# Substitutions in a minibinder against formamidopyrimidine-DNA glycosylase

A methionine in a surface loop marks this site on formamidopyrimidine-DNA glycosylase, a DNA repair enzyme, here from the Parcubacteria group. Two helices of a 79-residue minibinder gather around it, while a short binder strand pairs with a target strand and a third helix lies alongside. All structures and binding effects described here are computed predictions, and experiments might show something different.

Target sequence: MPELPEVETTKRGLEKTVLGLAIKDVWTDLSTKDKRKRDTVANPRYFKVFKKEILNKKVISVERRAKNILINLSSGKTVLVHMKMTGYLFYGKNPKIKFAHVIFSLSNKYYLVFSDIRKFGKITLLDTKTAHDTKHLNNVGPEPLEKQFTITNLKLVKDPRARLKQF

Starting binder sequence: QPPNYIFLSRDMRRILRDFREFVENGGSPEQFYNLLMAFLADDDDDDGDEEPPEEDFIEVMRELLEIQREQDAFFASLQ

Co-folded model of the target and the binder:
């Protein structure tokens, strides 16, 4: 299977693009009253502090822990990005992409864009010291026992003998 | 200048692969959209957002496939 390293290649690609860059601006269209999201960029009051804390800070490293991406900053803070089912990060010159919810403007005039087709992930700011504590990440728990959209379910629907509008 | 890059969630990688295979096997992108939206609607109690426009979804899926192909070719050329 020559494609097994592609997960690591995608992660390494993000490292090769954002490492050493400073964050010059951040934008979001997220705004929610959900109290469970109080300590995320989806809370406008939190976002104002978040933005102040990350402006002009350099990306010193990027890590992946399960569904989380950790962007460690020169200030000793870490941007935690938790990705949901339809979430993705985009790096490029054009920040006007569909489903963009958080846009980081970078010092090389490129953008790092958090997008999600339907559900929001979360973006929050952590102290790097506590962000690297395995107890914080080990207590994330296993993925929920949620229904998965998989090729197996899709193959059952798309089989010519069983082609249906539903699963 | 670095090319465009995407970093996909595990689930989004599966969805993108399934979209590619579904269309390559003669399925319509519109059928895939309807199947995915129906699947996601079963768990929509947490989701207050409206469904994405079908045309925008299909456009994004095609764009992500192209970026992924370009990204893979770029890293292969470095080996």
């Amino acid at each position: 299977m020559p494609e097994l390293p592609e997960v690591e290649t995608t992660k390494r690609g993000l490292e090769k693009t954002v490492l050493g860059l400073a964050i010059k601006d951040v934008w979001t269209d997220l705004s929610t009253k959900d109290k469970r999201k109080r300590d995320t960029v989806a809370n406008p009051r939190y976002f104002k502090v978040f933005k102040k804390e990350i402006l002009n800070k350099k990306v010193i490293s990027v890590e992946r822990r399960a569904k989380n991406i950790l962007i460690n900053l020169s200030s000793g803070k870490t941007v935690l990005v938790h990705m949901k089912m339809t979430g993705y990060l985009f790096y490029g010159k054009n920040p006007k992409i569909k489903f963009a919810h958080v846009i980081f403007s970078l010092s090389n005039k490129y953008y790092l864009v958090f997008s999600d087709i339907r559900k929001f992930g979360k973006i929050t700011l952590l102290d790097t010291k506590t962000a690297h504590d395995t107890k914080h990440l080990n207590n994330v728990g296993p993925e929920p026992l949620e229904k998965q959209f998989t090729i197996t379910n899709l193959k059952l629907v798309k089989d010519p003998r069983a082609r249906l509008k539903q699963f | 200048q670095p090319p465009n890059y995407i970093f996909l969630s595990r689930d989004m990688r599966r969805i993108l692969r399934d979209f590619r295979e579904f269309v390559e096997n003669g399925g319509s992108p519109e059928q895939f959209y309807n199947l995915l939206m129906a699947f996601l609607a079963d768990d929509d109690d947490d989701d207050g957002d409206e469904e994405p426009p079908e045309e925008d979804f299909i456009e994004v899926m095609r764009e992500l496939l192209e970026i992924q192909r370009e990204q893979d070719a770029f890293f292969a050329s470095l080996q």

The methionine is target M85. Each design makes one substitution in the template, meaning the best binder so far, which at first is the starting sequence.

1. Q1L changes the binder's first residue, a loop glutamine that only grazes target Y110. The predicted effect is neutral. Leucine rests against target K16 instead, but chain ends are often mobile, so a contact here may be worth little.

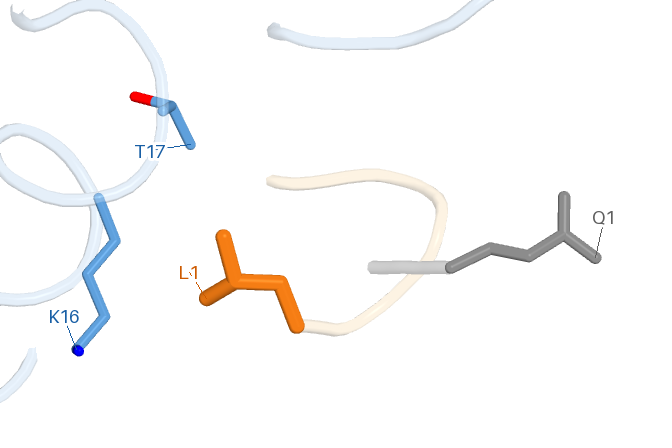
Q1L near target K16 and T17, with the old binder laid onto the new pose; in all close-ups the old side chain is gray, the new one orange and target residues blue. Only one of the repeated predictions is pictured each time, with dashes for its possible hydrogen bonds; the text follows the consensus of the predictions, so the two can differ.

2. F22Y adds a hydroxyl to a ring in binder helix 1 that has no consistent target contact. The substitution is predicted to be tolerated, without advantage. Tyrosine reaches target I151 and L156, whose nonpolar side chains cannot hydrogen-bond to it, which may limit any gain.

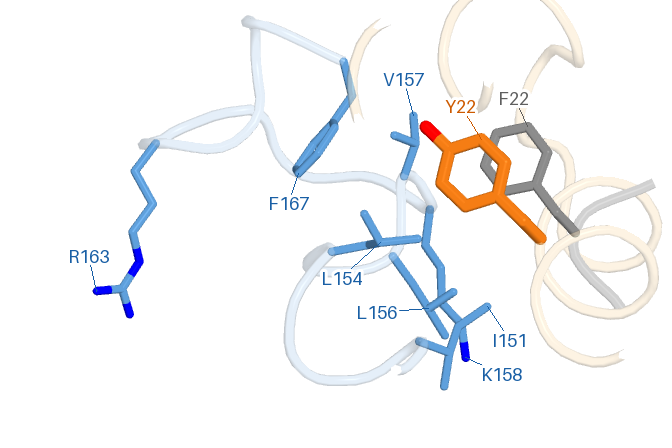
F22Y with target residues including I151, L154, L156 and V157.

3. D18T removes a charge from helix 1, where the aspartate lies against target I151. Expected binding stays about level. Threonine contacts target F149, and binder R10 gains a salt bridge to target E146, but binder F39 leaves target M85 and binder S9 loses a hydrogen bond to target G87. Gains and losses plausibly cancel.

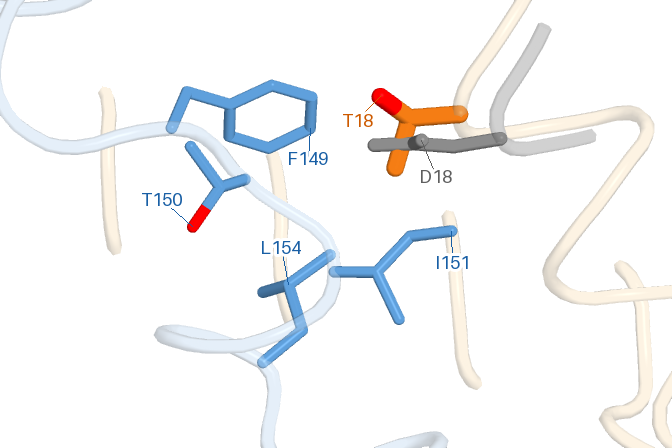
D18T beside target F149, T150, I151 and L154.

4. R14H replaces a helix 1 arginine that just brushes target Q148. This design is expected to be neither a stronger nor a weaker binder. Histidine finds no lasting partner on the target, so neither side chain seems to contribute much.

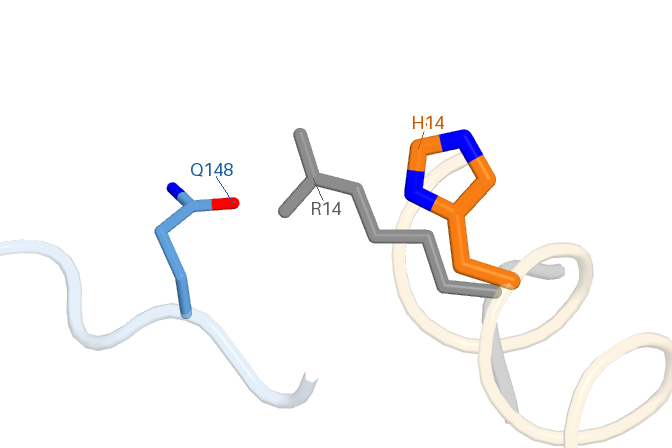
R14H and target Q148.

5. R10P puts proline at the start of helix 1, where arginine makes glancing contact with target R64 and E143. The predicted effect is positive, and this design becomes the template. Proline only skims target E6 and R64, while binder D45 gains a salt bridge to target K84. That bridge also appears in design 4 without benefit, so it is an unlikely explanation alone. More probably, proline's restricted backbone suits the first turn of a helix, and removing a positive charge near target R64 may also help.

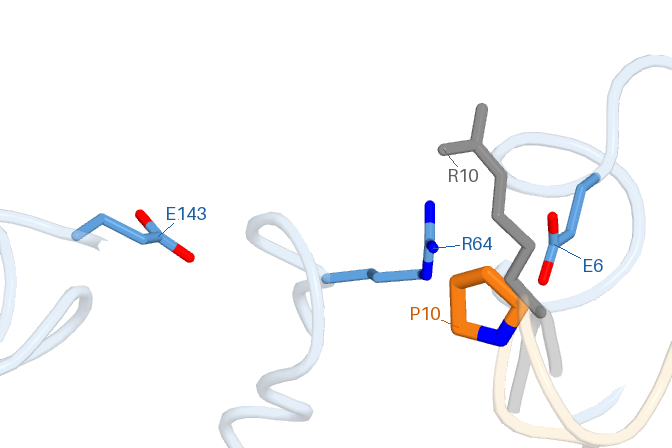
R10P among target E6, R64 and E143.

6. D43V alters the acidic loop after binder helix 2, at an aspartate that leans on target K119. The substitution is predicted to be damaging and is dropped. Valine keeps no regular target contact, and binder S9 loses a hydrogen bond to the backbone of target K84. An acidic side chain probably suits this lysine-rich neighborhood better than a hydrophobic one.

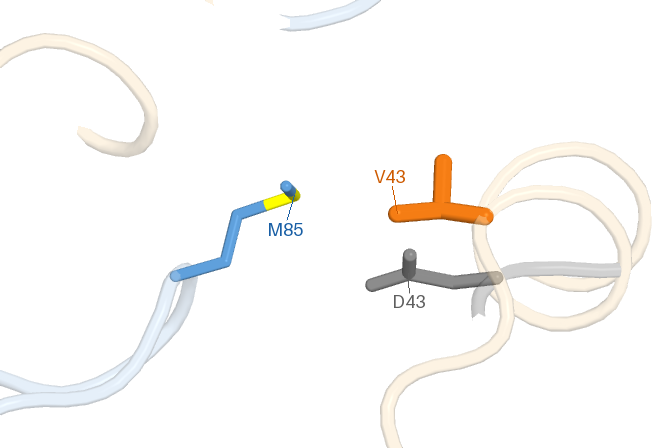
D43V with target M85, the old binder laid onto the new pose.

7. D49S, farther along that loop, replaces an aspartate in contact with target F120. Predicted binding hardly moves, and the template stands. Serine hydrogen-bonds to target R118 and the backbone of target K119, while binder D47 loses its salt bridge to target K37. The loop appears to trade one set of polar contacts for another of similar value.

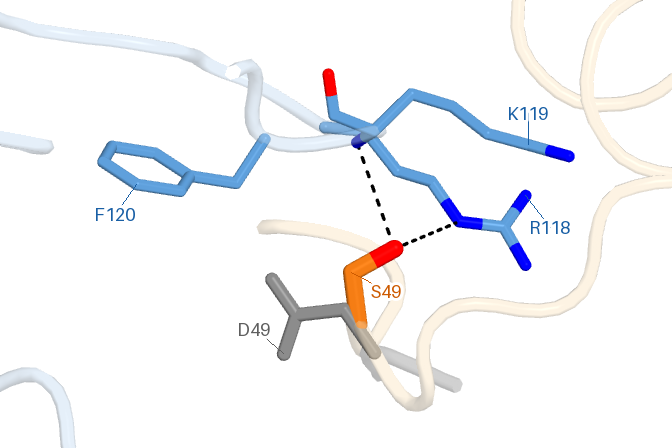
D49S beside target R118, K119 and F120.

8. V60A trims a helix 3 side chain that sits against target K98 and F99. The smaller residue is predicted to be tolerated, though no better. Alanine still meets both partners, suggesting that valine's extra bulk is dispensable.

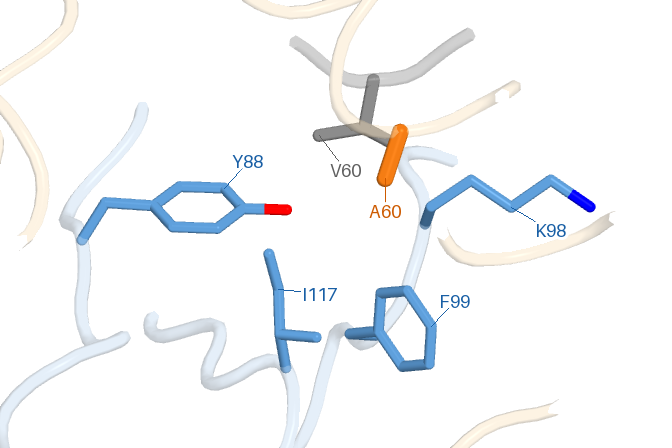
V60A with target Y88, K98, F99 and I117.

9. E51A removes a loop glutamate that scarcely reaches target R118. The predicted effect is negligible. Alanine's contact is equally marginal, so the glutamate probably gains little from the nearby positive charge.

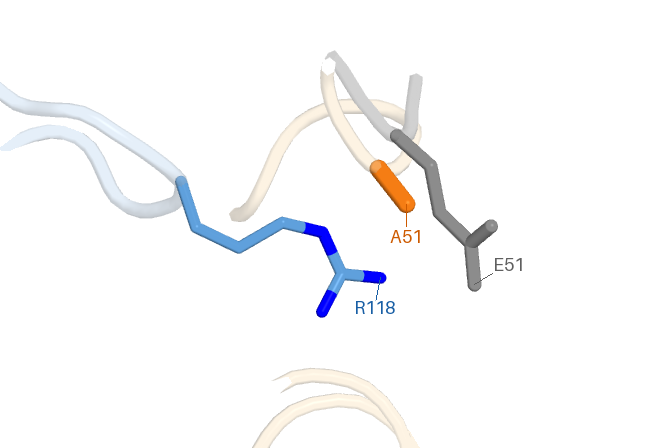
E51A and target R118.

10. Y5F removes the hydroxyl from a tyrosine in the binder strand, which lies against target G13, T17 and Y91 and pairs with the backbone of Y91. The design is expected to be a stronger binder, making Y5F+R10P the template. Phenylalanine keeps the T17 and Y91 contacts and the backbone pairing. No new contact explains the gain, but a plain ring may avoid the cost of partly burying a hydroxyl.

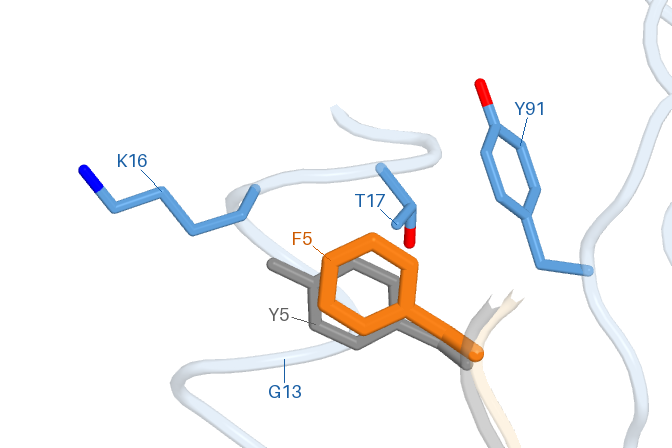
Y5F among target G13, K16, T17 and Y91.

11. F57K exchanges a helix 3 ring resting on target I117 for a flexible, charged chain. The predicted effect is strongly negative, so phenylalanine stays. Lysine reaches target F99 and I117, but binder P52 loses contact with I117, and binder D49 loses its backbone hydrogen bond to target R118. A charge is probably costly on this hydrophobic patch, especially with an arginine nearby.

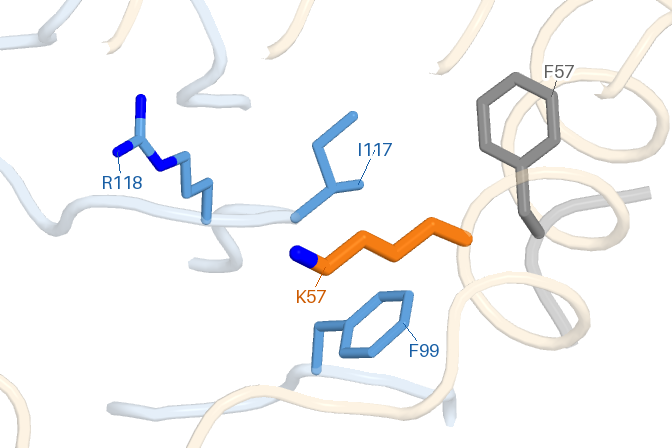
F57K beside target F99, I117 and R118.

12. I67T places a smaller, polar residue in helix 3, where isoleucine touches target F90. Binding is predicted to be much the same, and the template is unchanged. Threonine gives up the contact, which suggests that it is peripheral.

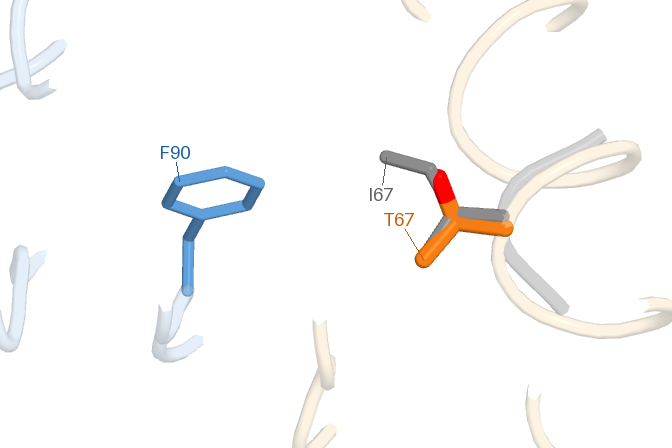
I67T and target F90.

13. L64V shortens the helix 3 leucine that meets target Y88. This design is expected to be a much weaker binder and is set aside. Valine still touches Y88, but binder I6 and M12 now do too, M12 leaves target I117, and binder D49 loses its hydrogen bond to target R118. Valine branches close to the backbone and favors helices less, so it may disturb the surrounding fit. The contacts alone do not explain the size of the loss.

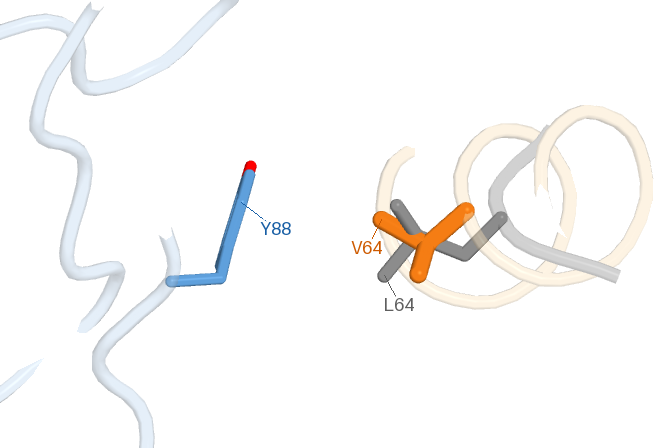
L64V and target Y88.

14. P10R returns arginine to the start of helix 1, where the template's proline now rests against target R64. The reversal is predicted to be damaging, and proline is retained. Arginine only grazes R64, and neighboring binder S9 loses hydrogen bonds to the backbone of target K84 and G87. Together with design 5, this suggests that proline steadies the junction between strand and helix.

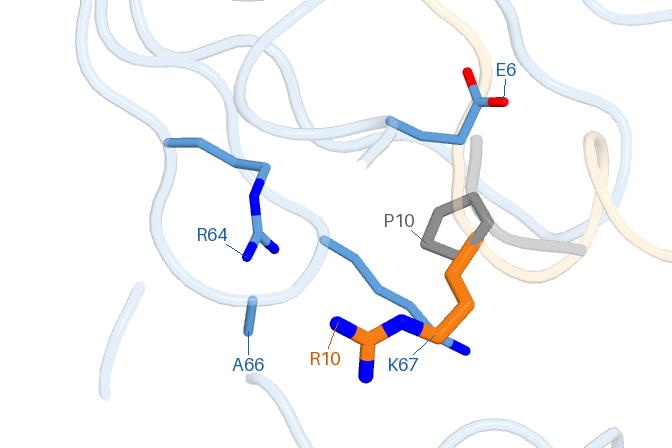
P10R with target E6, R64, A66 and K67.

15. L8P puts proline at the end of the binder strand, replacing a leucine that lies on target Y88. The substitution is predicted to be advantageous and joins the template. Proline makes only light contact with target R64, M83, G87 and Y88, while binder L35 gains a contact with target L154. Proline often disrupts strands, but here it may hold the backbone in a shape that suits the hydrogen bonds of binder F7 and S9 on either side.

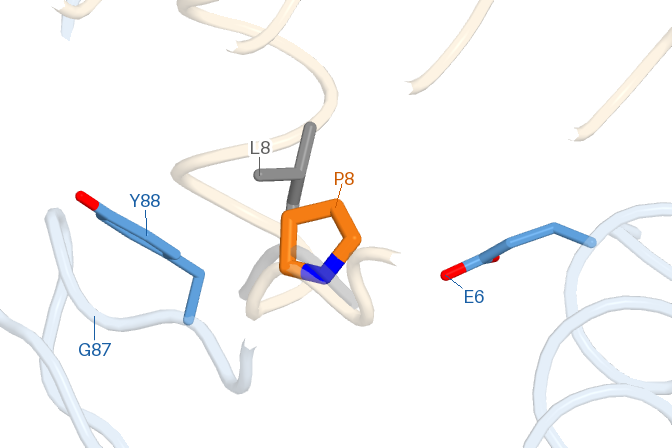
L8P near target E6, G87 and Y88.

16. F75L replaces a ring late in helix 3 that contacts target T9, R12 and G13. The predicted effect is neutral, so the substitution is not carried forward. Leucine has no persistent target contact, implying that this end of the helix contributes little.

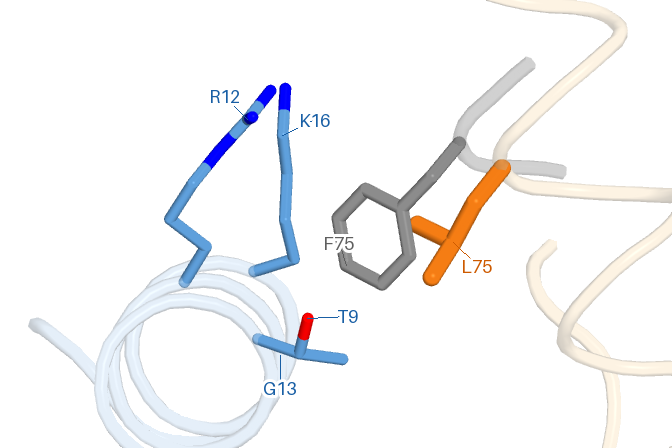
F75L with target T9, R12, G13 and K16.

The best design is Y5F+L8P+R10P. It is expected to be a much stronger binder than the starting sequence, and its interface is modelled with confidence.

Final binder sequence: QPPNFIFPSPDMRRILRDFREFVENGGSPEQFYNLLMAFLADDDDDDGDEEPPEEDFIEVMRELLEIQREQDAFFASLQ

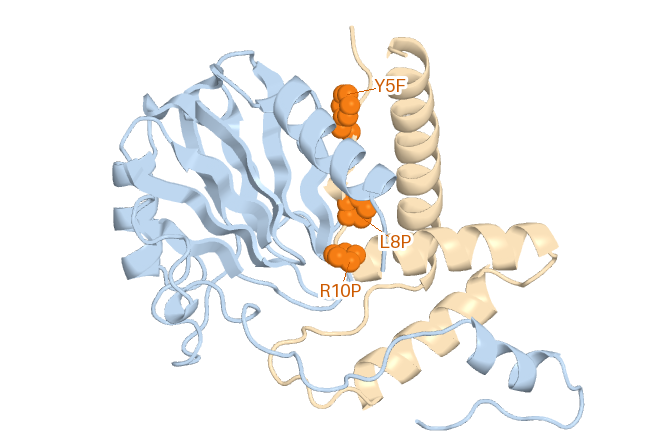
The final complex, with the target pale blue, the binder pale orange and the side chains of Y5F+L8P+R10P as orange spheres.

The predictions favor a binder that pairs its backbone with target M85, G87, L89 and Y91. Along that stretch, they prefer phenylalanine to tyrosine at binder position 5, and prolines at 8 and 10 flanking the hydrogen-bonding S9. Binder F7 covers target T10, L14 and L89, and binder I15, F39 and L40 surround target M85, although no substitution tests these residues.

In helix 3, the predictions favor a hydrophobic ring at 57 against target I117 and leucine at 64 against target Y88, while positions 60, 67 and 75 accept smaller side chains. The binder loop facing the target's lysines and arginines does better with aspartate at 43, but can spare the charge at either 49 or 51. The changes to avoid are lysine at 57 and valine at 64 above all, followed by valine at 43 and arginine at 10.